The target is a STAS/SEC14 domain-containing protein from Gammaproteobacteria.

Target sequence: MTDSAGTTTDYKISIDSNAHYIFVDVLRPMTSELGRRCAEDAVRLGERNGIKCFLVDLRGSPNIQSTLPNYQFAYHDMKELGFPKDSRSALLIDPDDRSHDFMETVFNNAGYNIRIFTDPERALAWLSS

Starting minibinder: SVEYLLELAVNFTKEMLKKIKREEKKGTKEARKKIRRLMRYMKEFFEEVIEAIEKELKKEKKQ

Folding the sequences together gives this model.
């Protein structure tokens, strides 16, 4: 029942055992290049399995891109890779990590339903609501 | 290209102005904190746009 789309030294992608969401475990600091690969693989796996909920684990993975390339990612790259606007993406971050706040702002400006959480149980509850 | 950079800058500015106006209406301490954060994002963004434009100008000099 579980389908794994990709495992590299940079990230791991899998389907939740109950097929409710795609789990993306990010293992390196986030960049636009890594974000493109993660998002494309996650969307492909979601399409194959009818899943539009994503849990992205960014704990230990601060965003190291500056504002211009980050905005370009939200404005251009997400559109080009076909990221679904009727999806939900919960981003798990460390409590003191503010490096992803800009991306949450600009993703929501672009119309994507993406939210930051520090509590995994809250993130999962939001994805299922 | 410079045209693409300007398009991004226009879109970003419109989105951020809309958010700032929304927060100004709230008038709370939290809203003022958010406005300052949005202003910092704008400063960083435009500094990078200027840097990108400077690179394009240098390319034209080499030609």
């Amino acid at each position: 029942m579980t389908d794994s789309a990709g495992t590299t030294t940079d990230y791991k992608i899998s389907i939740d055992s109950n097929a409710h969401y795609i789990f993306v475990d990010v293992l390196r600091p986030m960049t636009s290049e890594l974000g493109r690969r993660c998002a494309e693989d996650a969307v492909r796996l979601g399409e194959r399995n009818g899943i539009k909920c994503f849990l992205v684990d960014l704990r230990g993975s601060p965003n190291i891109q500056s504002t211009l390339p980050n905005y370009q990612f939200a404005y251009h790259d997400m559109k080009e890779l076909g990221f679904p606007k009727d999806s939900r993406s919960a981003l798990l971050i460390d409590p003191d990590d503010r490096s992803h706040d800009f991306m949450e702002t600009v993703f929501n400006n672009a119309g994507y339903n993406i939210r930051i959480f520090t509590d995994p149980e809250r993130a999962l509850a939001w994805l299922s609501s | 290209s410079v045209e693409y950079l300007l398009e991004l800058a226009v879109n970003f500015t419109k989105e951020m102005l809309k958010k700032i106006k929304r927060e100004e209406k709230k008038g709370t301490k939290e809203a003022r904190k958010k406005i300052r954060r949005l202003m910092r994002y704008m400063k960083e963004f435009f500094e990078e746009v200027i840097e990108a434009i400077e690179k394009e100008l240098k390319k034209e000099k080499k030609q």

Every structure and binding change described here is a computed prediction, and none has been measured.

## Mutant 1: Y4R and F45Y

Mutating the binder with Y4R and F45Y makes predicted binding far worse. In the starting design, Y4 on the first helix hydrogen-bonds to the target's Q72, while F45 on the second helix rests against target residues L68 and Y71. The mutant has no reliable bound pose, so the effects of the new charge and the new hydroxyl can't be separated. The starting sequence remains the working design.

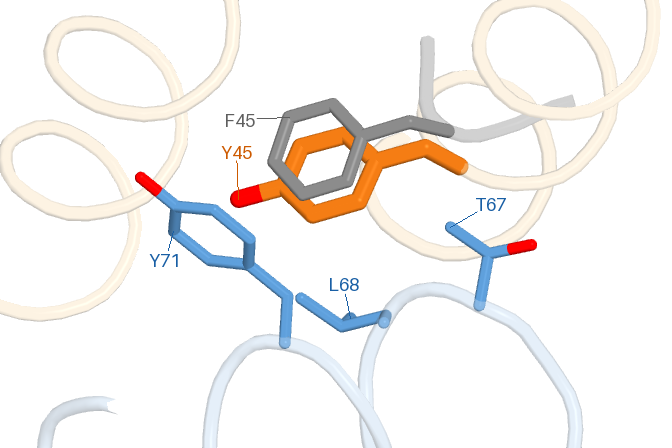
F45Y beside target residues T67, L68 and Y71, with the old side chain in gray, the new one in orange and the target in blue. In every panel, a dashed line is a polar contact in that particular model; some don't hold up in repeat predictions, and the text doesn't count them.

## Mutant 2: L38Y and Y41E

The modeled complex suggests that L38Y with Y41E tightens binding greatly. On the binder's second helix, L38 only grazes the target's T105, whereas Y38 packs against it. E41 gives up the tyrosine's hydrogen bond to the backbone of target F102, but still touches that residue and now hydrogen-bonds to T105, despite sitting near the like-charged D101.

Elsewhere, the binder's F12 reaches target V106, its M16 reaches T105, and its R37 bonds to the backbone of D101, while its F45 loses a backbone hydrogen bond to T67. The pair probably seats the binder more snugly around T105, though neither mutation can take the credit alone. Both go into the working design.

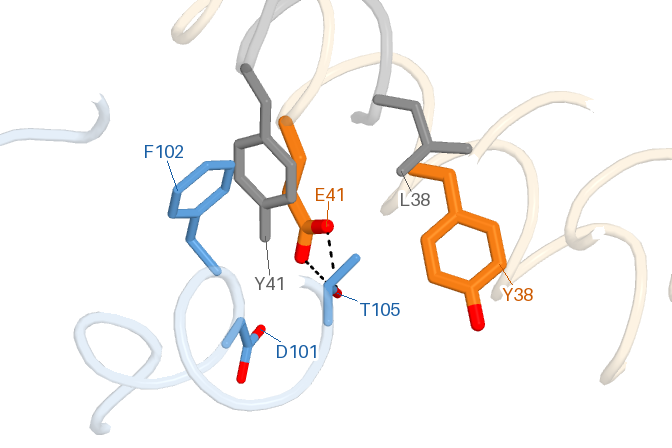
Y41E and L38Y with target residues D101, F102 and T105.

## Mutant 3: E48K

With E48K, the predicted association weakens. The binder's E48 hydrogen-bonds to the target's S66 and T67, including the backbone of T67 and L68, where a target helix begins. Exposed backbone NH groups make such a spot a natural home for a carboxylate. Lysine still touches S66 and L68 but can't accept those bonds, which likely explains the drop. E48 stays.

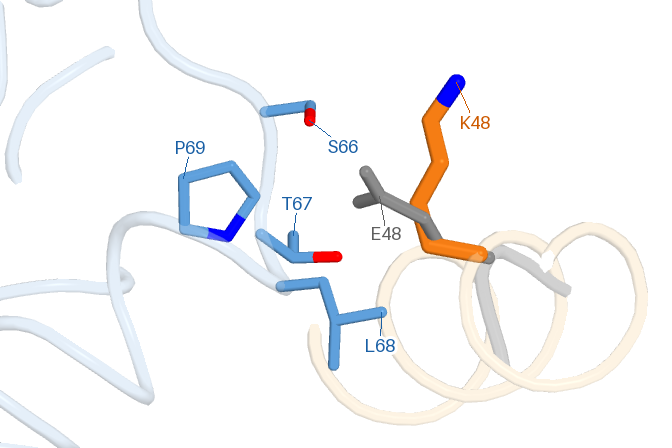
E48K with target residues S66, T67, L68 and P69.

## Mutant 4: E44Y and E48I

For E44Y with E48I, predicted affinity is far lower than for the working design. The binder's E44 makes only glancing contact with target T67, while E48 holds the hydrogen bonds around S66 to L68. No dependable complex emerges. Isoleucine's side chain can't make those bonds, though the bulky tyrosine may contribute to the loss too. Neither mutation is kept.

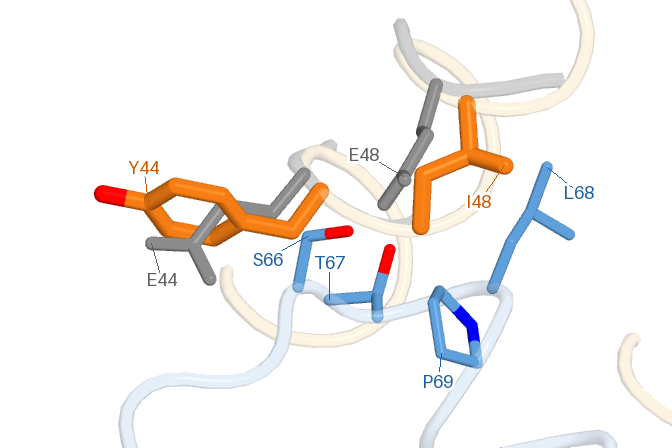
E48I and E44Y, laid onto the earlier design's pose, with target residues S66, T67, L68 and P69.

## Mutant 5: Y4T

According to the prediction, Y4T leaves the binder about as good at holding the target as before. In the working design, Y4 only brushes the target's Q72, and the shorter threonine makes no lasting contact at all. The ring seems to add little here. With nothing gained, the working design keeps Y4.

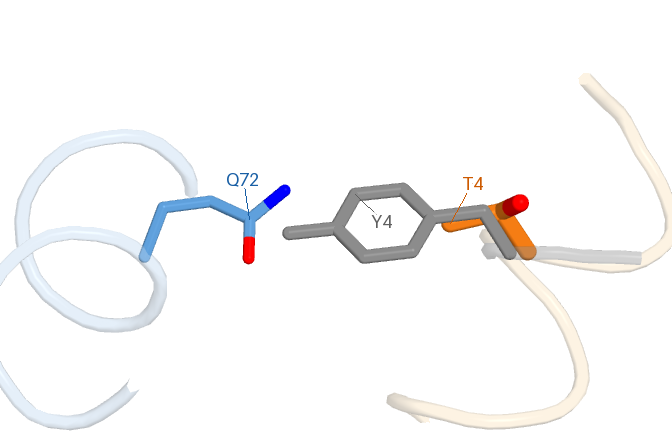
Y4T with target residue Q72.

## Mutant 6: E41D and E44G

The E41D and E44G pair comes out far worse in predicted binding. The binder's D41 keeps the contact with target F102 and the hydrogen bond to T105, but no longer packs against T105. G44 grazes target T67 much as E44 does, and the binder's F45 loses its contact there. These shifts are modest for so large a drop. Shorter reach at 41 may matter, as may glycine's tendency to destabilize a helix. Both are dropped.

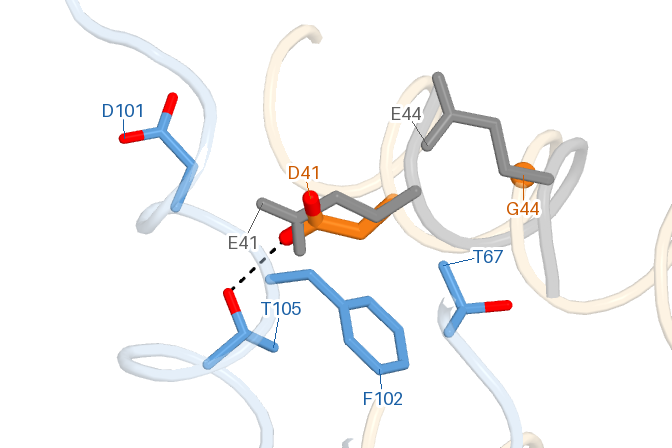
E41D and E44G with target residues T67, D101, F102 and T105.

## Mutant 7: F12K and E48S

Modeling suggests that F12K with E48S loosens binding severely. The binder's F12 sits against a largely hydrophobic patch formed by the target's Y71, F102 and V106, a poor setting for a charged lysine. Serine is probably too short to reproduce the hydrogen bonds of the binder's E48. The mutant has no trustworthy pose, and either change could be responsible. The working design is unchanged.

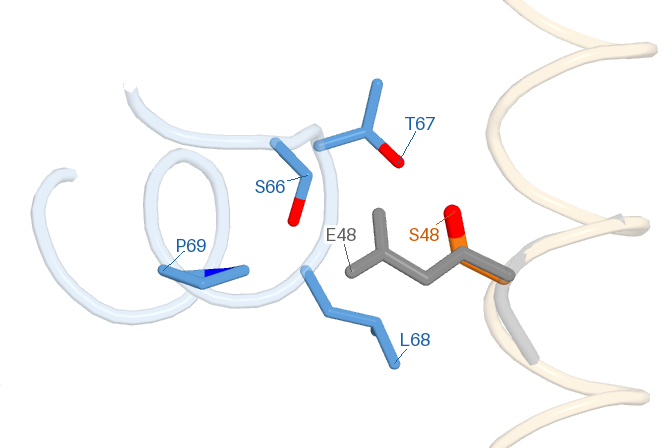
E48S, laid onto the earlier design's pose, with target residues S66, T67, L68 and P69.

## Mutant 8: N11L

With N11L, the predicted association deteriorates sharply. N11, on the binder's first helix, hydrogen-bonds to two target tyrosines, Y71 and Y75. Leucine is similar in size but has no polar group to offer them, and no convincing complex forms. Since this is the only mutation, the amide looks important, and N11 is retained.

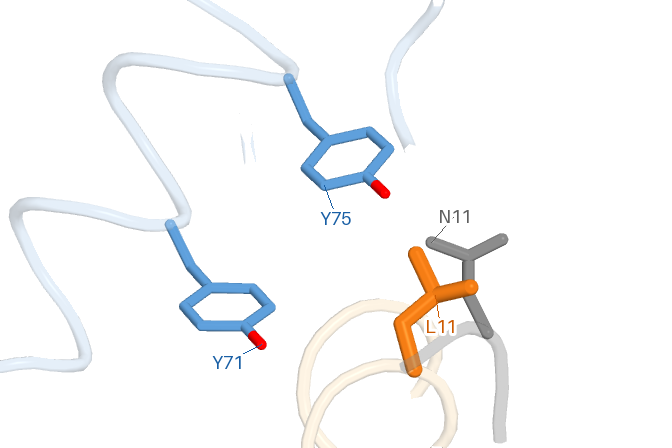
N11L with target residues Y71 and Y75.

## Mutant 9: E15F

E15F has far lower predicted affinity than the working design. The binder's E15 lies against the target's N109, and with phenylalanine there the binding pose becomes uncertain. A large nonpolar ring may suit this polar neighbor badly, but the one modest contact doesn't account for the size of the loss. E15 stays.

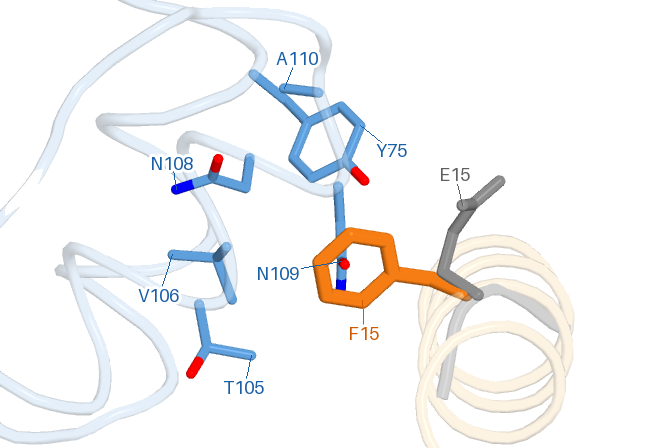
E15F, laid onto the earlier design's pose, with target residues Y75, T105, V106, N108, N109 and A110.

## Mutant 10: L8N and A52D

The prediction is that L8N with A52D makes the binder worse at holding the target. The binder's L8 packs against target Y71, and N8 keeps that contact while adding a hydrogen bond involving the backbone. Binder position 52 only skims target L68, as either alanine or aspartate, and the binder's L5 gains a contact with L68. The contacts don't explain the decline, although bringing polar groups near hydrophobic surface could carry a cost. Neither mutation carries forward.

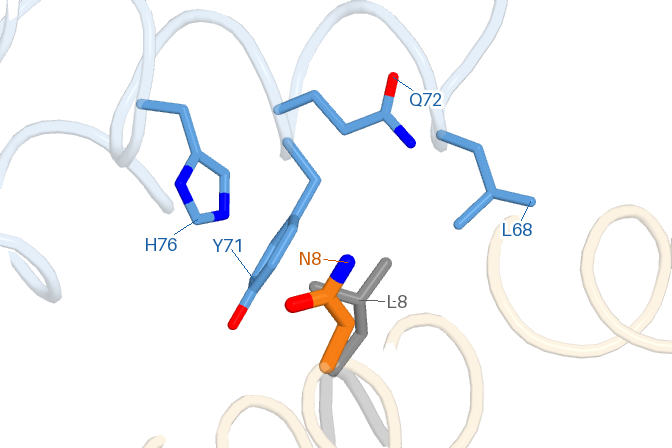
L8N with target residues L68, Y71, Q72 and H76.

## Mutant 11: F12H

F12H makes predicted binding far worse. Histidine keeps a ring where the binder's F12 meets the target's Y71, F102 and V106, but it is smaller and more polar, and the mutant finds no reliable pose. As with the earlier lysine, the likely problem is polarity in a patch that favors a hydrophobic partner. F12 remains.

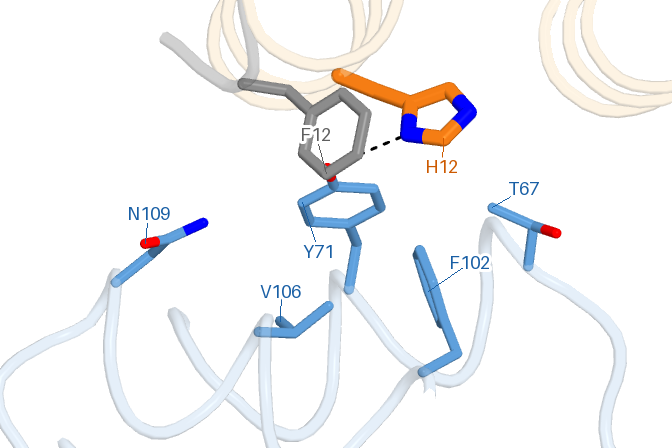
F12H with target residues T67, Y71, F102, V106 and N109.

## Mutant 12: R37Y and Y38Q

The modeling points to much looser binding for R37Y with Y38Q. Although close to the target's positively charged R98, the binder's R37 forms a salt bridge with E104 and hydrogen-bonds to T105 and the backbone of D101. Next door, the binder's Y38 packs against T105. The mutant lacks a credible pose, plausibly because it gives up the salt bridge and that packing ring together. Both mutations are set aside.

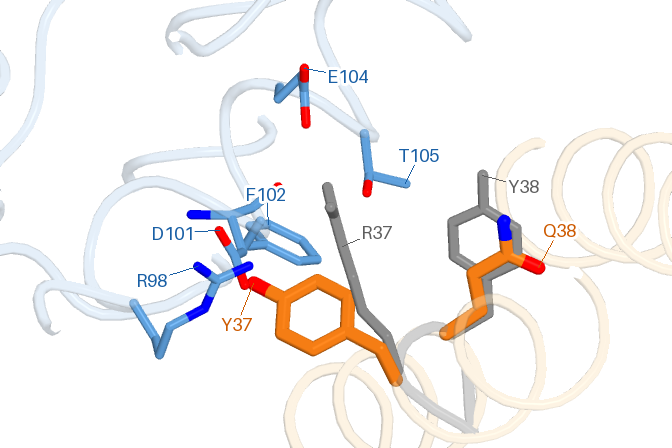
R37Y and Y38Q, laid onto the earlier design's pose, with target residues R98, D101, F102, E104 and T105.

## Mutant 13: L8M and F45Y

With L8M and F45Y, the association is predicted to weaken. The binder's M8 touches target Y71 just as leucine does, and its Y45 meets the same target residues as F45: T67, L68, Y71 and F102. The contacts therefore offer no clear explanation. The hydroxyl may be awkward to bury, or the flexible methionine may fit less well. The working design keeps L8 and F45.

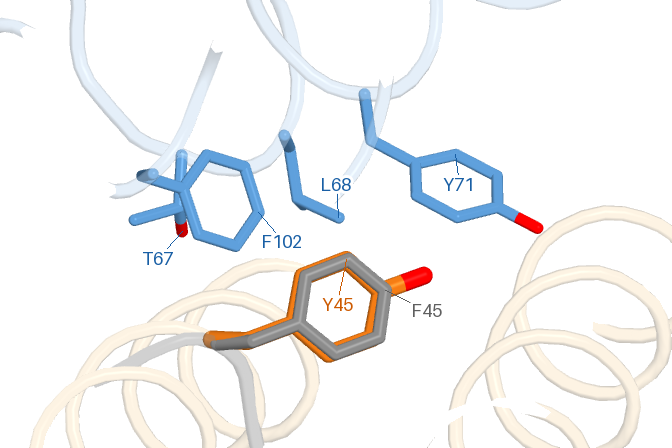
F45Y with target residues T67, L68, Y71 and F102.

## Mutant 14: E15L and K61A

Predicted affinity for E15L with K61A is far lower. K61, near the end of the binder's second helix, has no persistent contact with the target, while its E15 touches target N109. The mutant can't be placed with confidence. Given the phenylalanine result, another nonpolar residue at 15 is the likelier cause, though this pair doesn't isolate it. Neither is adopted.

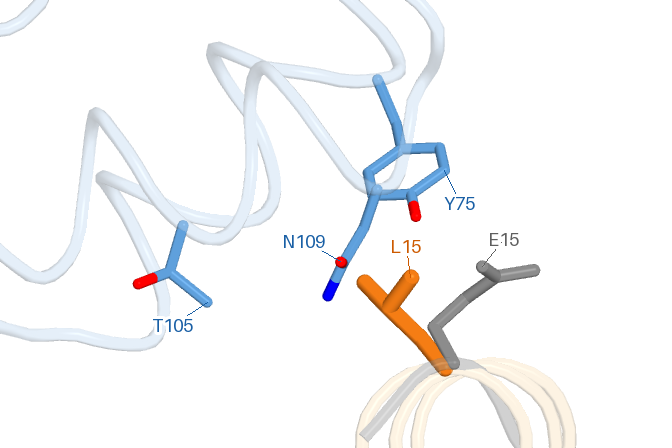
E15L, laid onto the earlier design's pose, with target residues Y75, T105 and N109.

## Mutant 15: E15Q and F45Y

According to the prediction, E15Q with F45Y leaves the binder far worse at holding the target. The binder's Q15 still lies against target N109, and its Y45 keeps all of the phenylalanine's partners, so the contacts don't show why. Glutamine preserves glutamate's shape without its charge, hinting that the charge matters. However, F45Y also appears in two earlier weakened mutants and may share the blame. The working design stands.

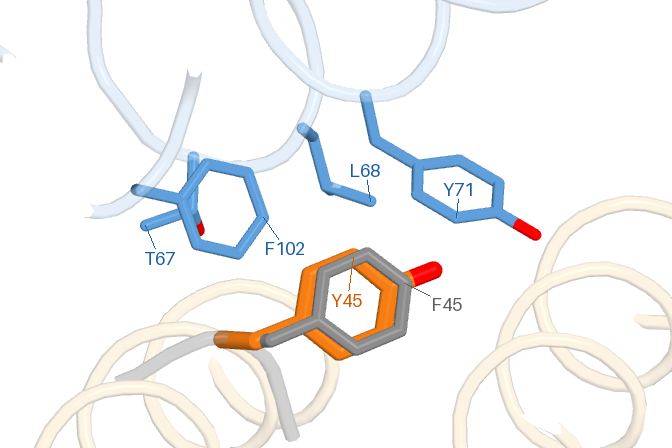
F45Y with target residues T67, L68, Y71 and F102.

## Mutant 16: L8Y and R37Y

Combining L8Y with R37Y gives far worse predicted binding. Tyrosine adds bulk where the binder's L8 meets target Y71, and at binder position 37 it removes the charge that pairs with target E104. No well-defined complex results. Crowding, the missing salt bridge or both could be behind this, and neither mutation is kept.

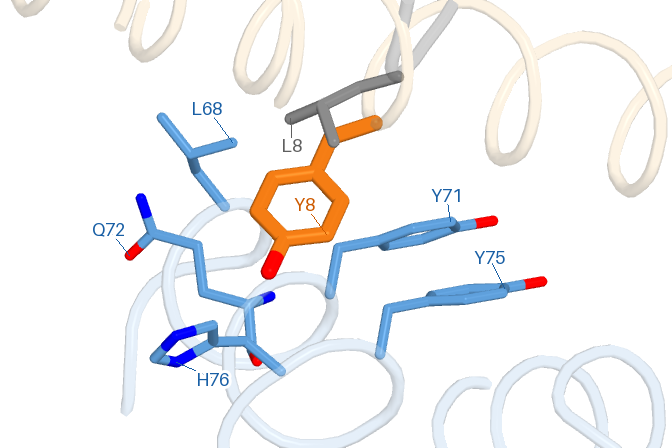
L8Y with target residues L68, Y71, Q72, Y75 and H76.

## Mutant 17: E15I

The modeling suggests that E15I loosens binding greatly. A branched, nonpolar side chain replaces the binder's glutamate beside target N109, and the pose again becomes unreliable. Phenylalanine, leucine, glutamine and isoleucine differ in shape and polarity, but all lack the carboxylate. That may be the common thread, though only phenylalanine and isoleucine are tested alone. E15 stays.

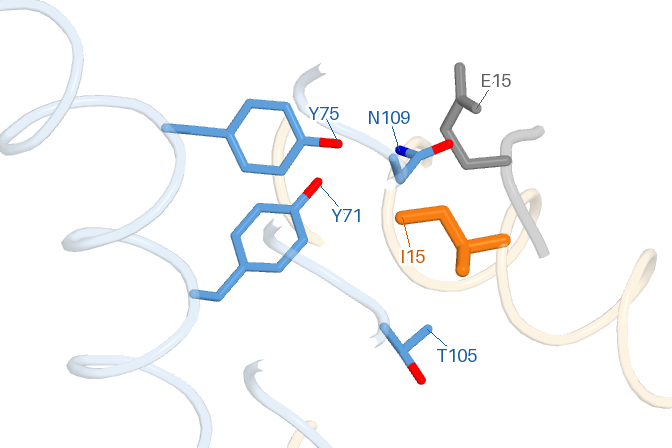
E15I, laid onto the earlier design's pose, with target residues Y71, Y75, T105 and N109.

## Mutant 18: E54K

With E54K, the predicted association improves. This position on the binder's second helix has no lasting contact with the target as either glutamate or lysine, so direct contacts don't explain the gain. The charge reversal might act on the binder's own helices or through longer-range electrostatics. E54K joins the working design.

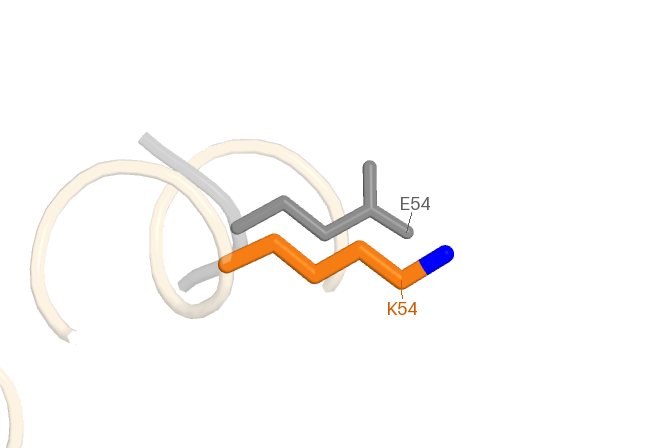
E54K, with no target residue close enough to be drawn.

## What this target wants

The best design carries L38Y, Y41E and E54K. Its modeled interface is confident, and it is predicted to bind far better than the starting design.

Final sequence: SVEYLLELAVNFTKEMLKKIKREEKKGTKEARKKIRRYMREMKEFFEEVIEAIKKELKKEKKQ

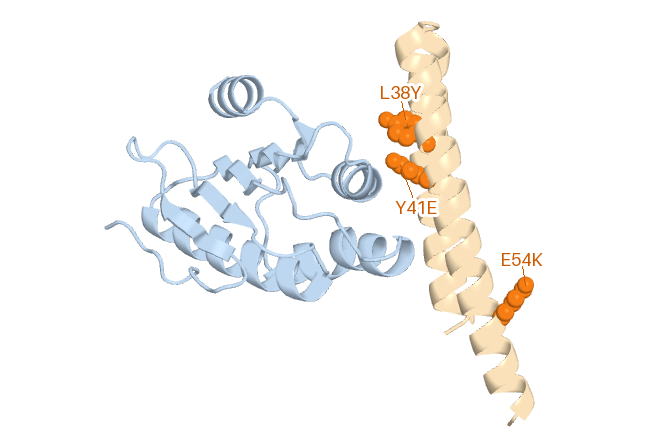
The whole final complex, with the target in pale blue, the binder in pale orange and the side chains that differ from the start as orange spheres.

The predictions favor a hydrophobic center, with the binder's F12 and F45 covering the target's Y71 and F102 and reaching V106 and L68. The binder's L8 adds packing on Y71. Polar replacements at 12 fare badly, and no mutant altering 8 or 45 helps, though those positions only ever change alongside another.

Around that center, they favor specific polar partners. Binder position 48 suits a glutamate that accepts hydrogen bonds from the target's S66 to L68 stretch. Position 37 appears to suit an arginine paired with target E104, and the binder's Y38 and E41 work well together against target T105, which its M16 and K19 also touch. The binder's N11 and E15 are both worth keeping, even though N11 has no clear contact in the final model and E15 only rests against target N109.

The main things to avoid, on these predictions, are polar groups in the hydrophobic center, nonpolar replacements at binder positions 11 and 15, and loss of the carboxylate at 48. Binder position 4 tolerates a smaller residue, and lysine is favored over glutamate at 54 for reasons the contacts don't reveal.